Designing an antibody Fv against a bacterial HIT domain-containing protein

The target, a bacterial HIT domain-containing protein: MAIRDDCIFCKIANHQIESDYVYEDELVCAFRDMSPQAPTHVLVVPKSHHEDILDGVDEATLAALAHAVGEVARAEGIDKTGFRVITNTGDDAGQTVHHLHLHVLGGESLGEGLIARS

The starting Fv, numbered sequentially along each chain: VH: EVKLVESGGGLVQPGGSLRLSCATSGFTFSNYAMAWVRQPPGKALEWLAFIRNTIPGITTDYSASVKGRFTISRDNSQSILYLQMNTLRAEDSATYYCARKDPELMALDYWGQGTLVTVSA VL: QVLMTQTPLSLPVSLGDQASISCRSSQSVQYNDGNNMLEWYLQKPGQSPKLLIYKASNRASGVPDRFSGSGSGTDFTLKISRVEAEDLGVYYCFQSFLIPNTFGGGTKLEIK

All structures and binding outcomes here are predicted from modeled complexes, not measured.

Mutant 1. The binder bearing heavy Thr59→His, light Tyr31→Trp and light Phe97→Leu is predicted to engage the target far less tightly than the parent sequence, here the starting design. In the parent, Thr59 rests against target Glu24, Phe97 against Ile17, and Tyr31, in CDR-L1, against a hydrophobic patch of Ile8, Ile12, Ile17 and Met34. The mutant cannot be placed reliably, so contacts do not explain the loss.

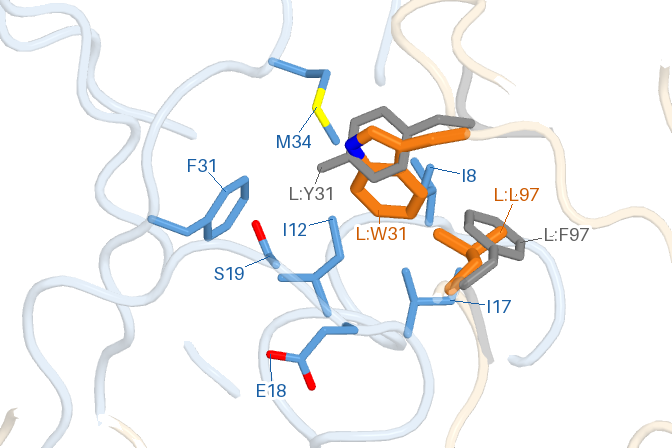
Light Tyr31→Trp and Phe97→Leu, overlaid on the parent's pose near target Ile8, Ile17 and Met34, with old side chains gray, new ones orange and target residues blue. Only one of the repeated predictions is pictured each time, with dashes for its possible hydrogen bonds; the discussion ignores those that don't recur across predictions.

Mutant 2. According to the prediction, light Tyr31→Ser with light Leu98→Thr makes the binder much worse at holding the target. Ser31 only grazes target Met34, while position 98 makes marginal contact either way. A small polar side chain probably leaves the hydrophobic patch uncovered.

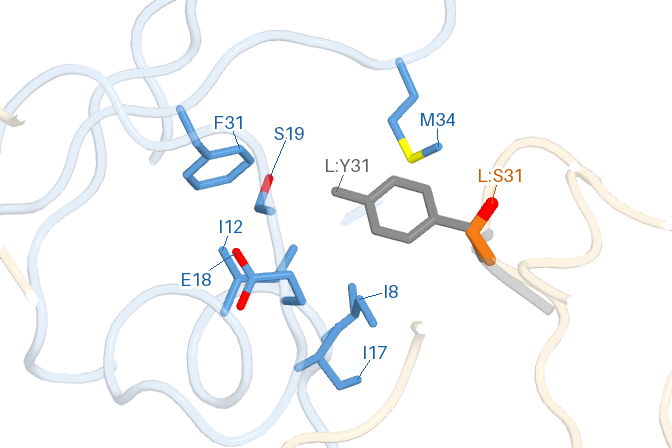
Light Tyr31→Ser beside target Ile8, Ile12, Ile17 and Met34.

Mutant 3. Heavy Arg52→Tyr, light Phe97→Met and light Leu98→Tyr together are a probable improvement. In CDR-H2, Tyr52 replaces a salt bridge to target Glu18 with a hydrogen bond and still lies against target Tyr21, a suitable partner for a ring. In CDR-L3, Met97 preserves the old contacts and Tyr98 settles onto target Ile17. Heavy Thr59 and light Asn101 gain hydrogen bonds to target Glu24 and Glu18, respectively. The credit cannot be divided, and all three mutations enter the parent sequence.

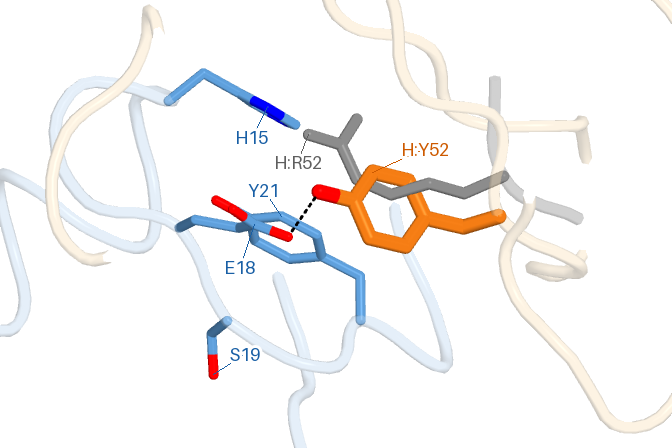
Heavy Arg52→Tyr beside target Glu18 and Tyr21.

Mutant 4. With light Tyr31→His, Asn32→Ser and Met97→Leu, predicted binding goes down. His31 keeps target Met34 but loses Ile8 and Ile12, and Ser32 scarcely reaches Ile8. Leu97 retains methionine's contacts, though heavy Tyr52 loses its hydrogen bond to target Glu18. Thinner coverage of the hydrophobic patch is a plausible cause, and the parent stands.

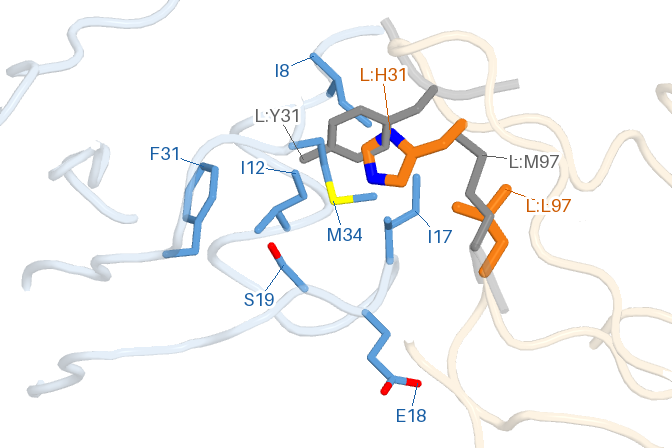
Light Tyr31→His and Met97→Leu near target Ile8, Ile12, Ile17 and Met34.

Mutant 5. The binder bearing light Val29→Leu and Asn101→Leu is expected to engage the target more tightly than the parent. Position 29 has no lasting target contact before or after. Leu101 trades a hydrogen bond to target Glu18 for packing against it. Glutamate has a nonpolar stem that leucine may cover well, although an indirect contribution from Leu29 is possible. Both mutations are carried forward.

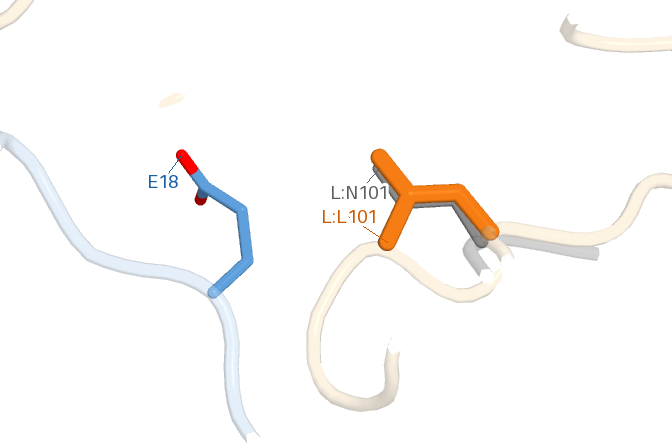
Light Asn101→Leu beside target Glu18.

Mutant 6. By the prediction, light Tyr31→Phe with Leu101→Gly leaves the binder worse at holding the target. Phe31 keeps target Ile8 and Met34 and also reaches Ile12, whereas Gly101, lacking a side chain, loses target Glu18. That gap is the visible suspect, but the missing tyrosine hydroxyl may matter too. Neither mutation is kept.

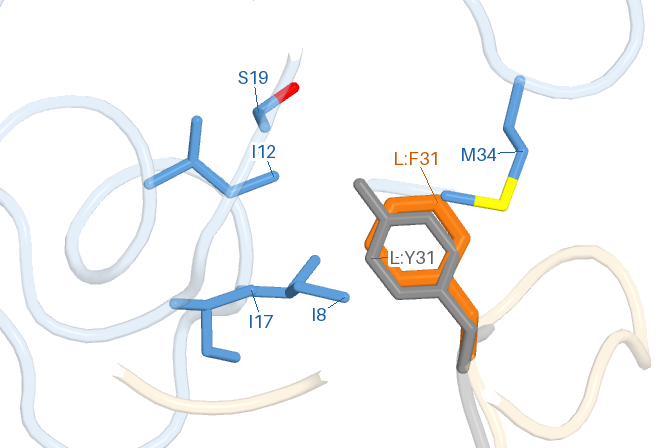
Light Tyr31→Phe beside target Ile8, Ile12 and Met34.

Mutant 7. Heavy Phe50→Leu and Thr59→Ile, with light Tyr98→Asn and Ile99→Leu, are a probable large impairment. Leu50 still meets target Glu18, but Ile59 has no hydroxyl to bond with target Glu24. Asn98 merely brushes target Ile17, and Leu99 loses that residue while keeping its backbone bond to Gln16. The combined loss of polar and hydrophobic contacts may account for the drop.

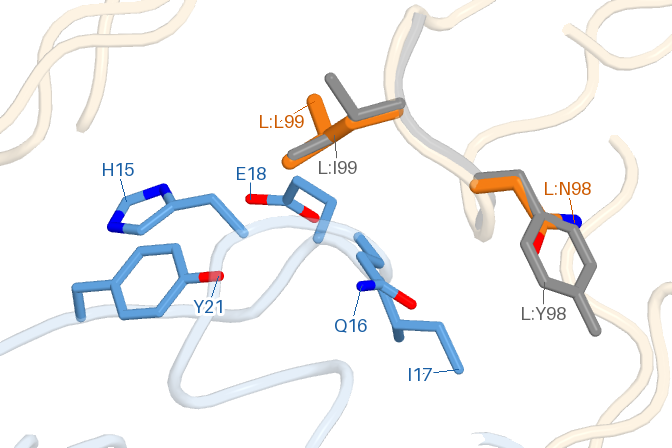
Light Ile99→Leu and Tyr98→Asn beside target His15, Gln16, Ile17 and Glu18.

Mutant 8. With heavy Phe50→Tyr and Tyr52→Lys, plus light Asn32→Thr and Tyr98→His, modeled binding goes down. Tyr50 and Thr32 keep their contacts with target Glu18 and Ile8, respectively. Lys52 stays against target Tyr21 but loses the hydrogen bond to Glu18 and, despite its charge, forms no salt bridge. His98 hardly touches target Ile17. Either loss could contribute, and the parent is unchanged.

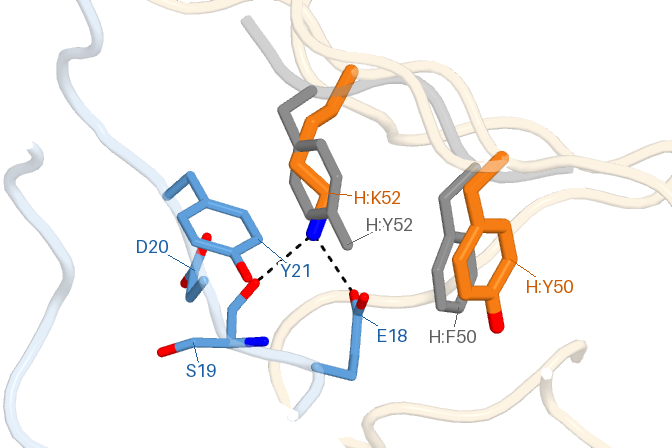
Heavy Tyr52→Lys and Phe50→Tyr near target Glu18 and Tyr21.

Mutant 9. The binder bearing light Asp33→Glu, Met97→Phe, Tyr98→Leu and Ile99→Leu is predicted to engage the target more tightly than the parent. Phe97 and Leu98, both restored starting residues, cover target Ile17. Leu99 shifts its packing from Ile17 to Gln16, and heavy Tyr52 gains a hydrogen bond to the backbone of target Ser19. Glu33 gives up aspartate's contacts with target Met34 and Ser35, so these appear dispensable. Leu99 also occurs in mutant 7, suggesting that its neighbors matter. All four mutations join the parent sequence.

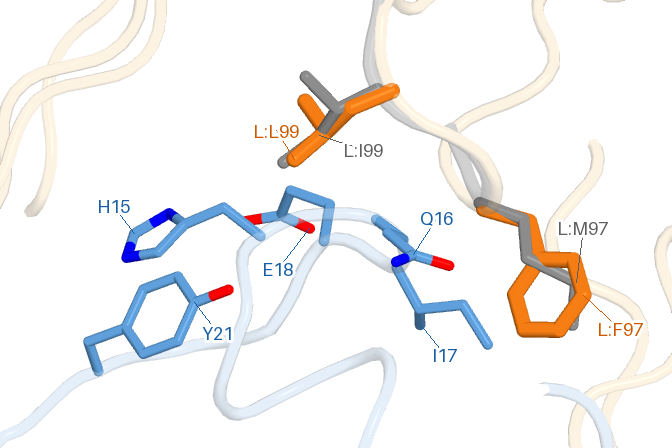
Light Ile99→Leu and Met97→Phe beside target His15, Gln16, Ile17 and Glu18.

Mutant 10. According to the prediction, heavy Phe50→Lys with light Tyr31→Arg and Ser96→Thr makes the binder worse at holding the target. Lys50 gains a salt bridge to target Glu18, which Thr96, like serine, only grazes. Arg31 hydrogen-bonds to target Ser19 and the Glu18 backbone but abandons Ile8 and Ile12, and light Leu98 slips off Ile17. The new polar bonds apparently do not repay the lost hydrophobic packing.

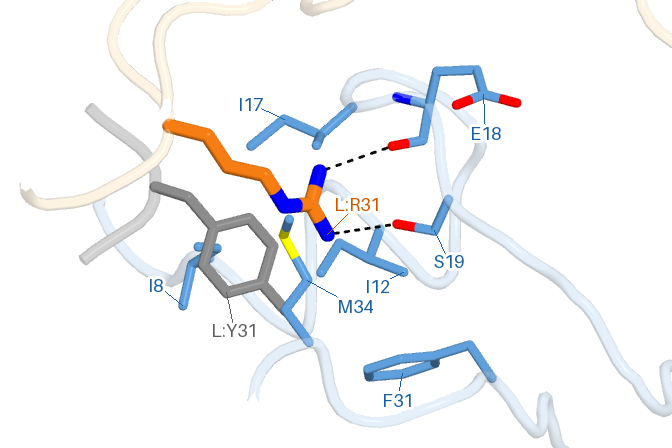
Light Tyr31→Arg near target Ile8, Ile12, Glu18, Ser19 and Met34.

Mutant 11. Heavy Thr54→Ile and Ile55→Phe, with light Tyr31→Ile and Lys55→Phe, amount to a probable large impairment. Heavy Ile55 normally forms backbone hydrogen bonds with target Val22 and Glu24, along a strand, and packs against Tyr23 and helical Glu71. Heavy Phe55 loses Val22 and Glu71, perhaps because its ring fits poorly there, and Ile31 loses target Ile12. Added packing by Ile54 on target Glu24 and light Phe55 on Met34 does not rescue the mutant.

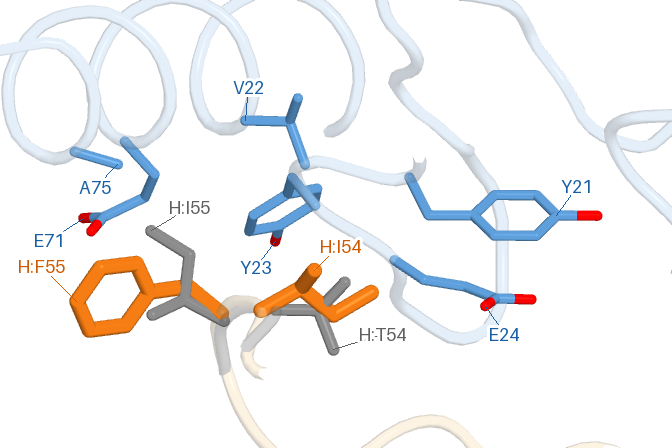
Heavy Ile55→Phe and Thr54→Ile beside target Val22, Tyr23, Glu24 and Glu71.

Mutant 12. With light Tyr31→Asn, Asn35→Asp and Ser96→Lys, predicted binding falls sharply. Asn31 leaves target Ile8 and Ile12, and both it and Asp35 retain only glancing contact with Met34. Light Glu33 gains a hydrogen bond to target Ser35 but sits near the like-charged target Asp33. Lys96 forms a salt bridge with target Glu18, which again seems insufficient to offset an uncovered patch.

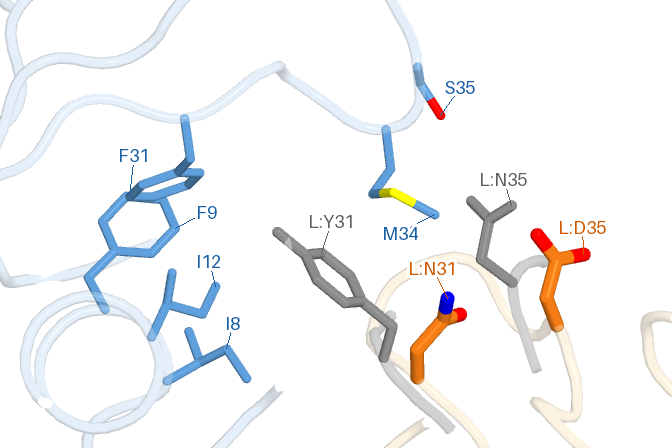
Light Tyr31→Asn and Asn35→Asp near target Ile8, Ile12 and Met34.

Mutant 13. The binder bearing heavy Ile55→Leu and Pro56→Arg, with light Asn35→Arg and Phe97→Ile, is expected to engage the target far less tightly than the parent. Arg35 and Ile97 keep the old contacts. Leu55 reaches target Ala75 but loses Tyr23 and the backbone bond to Glu24, whose backbone now bonds to Arg56. Replacing a β-branched residue and a rigid proline may unsettle the loop's pairing with the target strand.

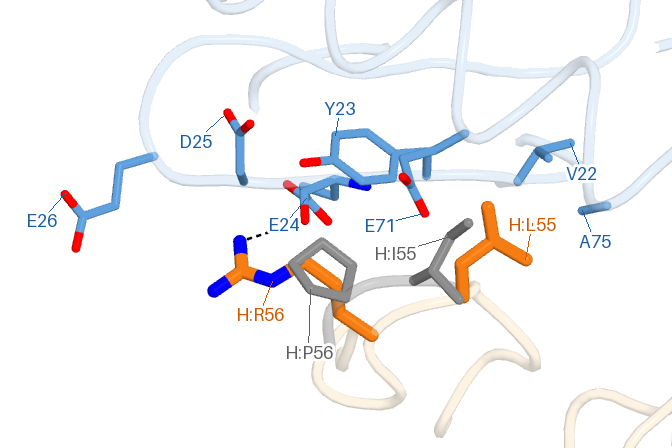
Heavy Ile55→Leu and Pro56→Arg near target Tyr23, Glu24, Asp25 and Ala75.

Mutant 14. By the prediction, heavy Ile55→Phe and Gly57→Asp, with light Tyr31→Asn and Asn35→Gln, make the binder much worse at holding the target. No dependable pose emerges, so the cause is uncertain. In the parent, Ile55 grips the target strand, Tyr31 and Asn35 cover the hydrophobic patch, and Gly57 grazes target Glu24, where an aspartate might be repelled.

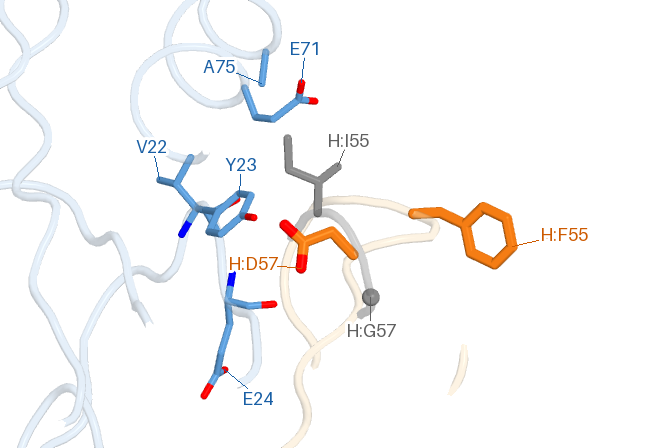
Heavy Ile55→Phe and Gly57→Asp, overlaid on the parent's pose near target Val22, Tyr23 and Glu24.

The best design overall is mutant 9, which has a confidently modeled interface and is predicted to bind far better than the start. It carries heavy Arg52→Tyr and light Val29→Leu, Asp33→Glu, Ile99→Leu and Asn101→Leu.

Its sequence: VH: EVKLVESGGGLVQPGGSLRLSCATSGFTFSNYAMAWVRQPPGKALEWLAFIYNTIPGITTDYSASVKGRFTISRDNSQSILYLQMNTLRAEDSATYYCARKDPELMALDYWGQGTLVTVSA VL: QVLMTQTPLSLPVSLGDQASISCRSSQSLQYNEGNNMLEWYLQKPGQSPKLLIYKASNRASGVPDRFSGSGSGTDFTLKISRVEAEDLGVYYCFQSFLLPLTFGGGTKLEIK

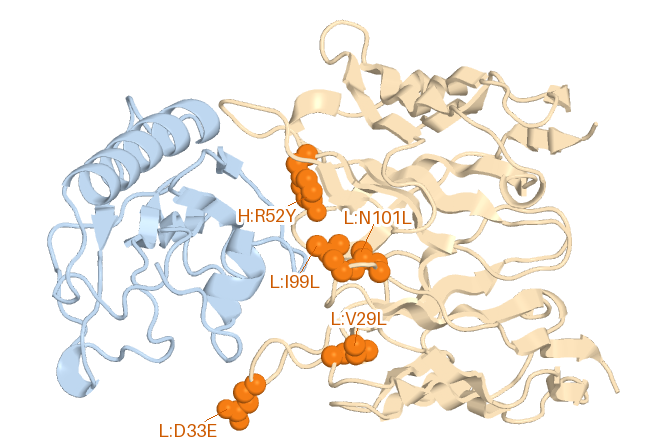
The whole final complex, with the target pale blue, the binder pale orange and side chains that differ from the start shown as orange spheres.

The predictions favor a binder that covers three areas, though mutations tested in groups leave individual roles inferred. On the hydrophobic patch of target Ile8, Ile12 and Met34, they favor light Tyr31; every mutant replacing it scores below its parent. Along target Tyr21 to Glu24, they favor heavy Ile55 for backbone pairing and packing, with Pro56 beside it and the Thr59 hydroxyl bonding to Glu24. On the loop from target His15 to Ser19, they favor hydrophobic side chains at light 97, 98, 99 and 101 and heavy 50, with heavy Tyr52 hydrogen-bonding to Glu18 and heavy Lys101 keeping its salt bridge there. They disfavor reshaping heavy 55, putting small or strongly polar residues at light 31 or 98, and giving up hydrophobic coverage for extra salt bridges to Glu18.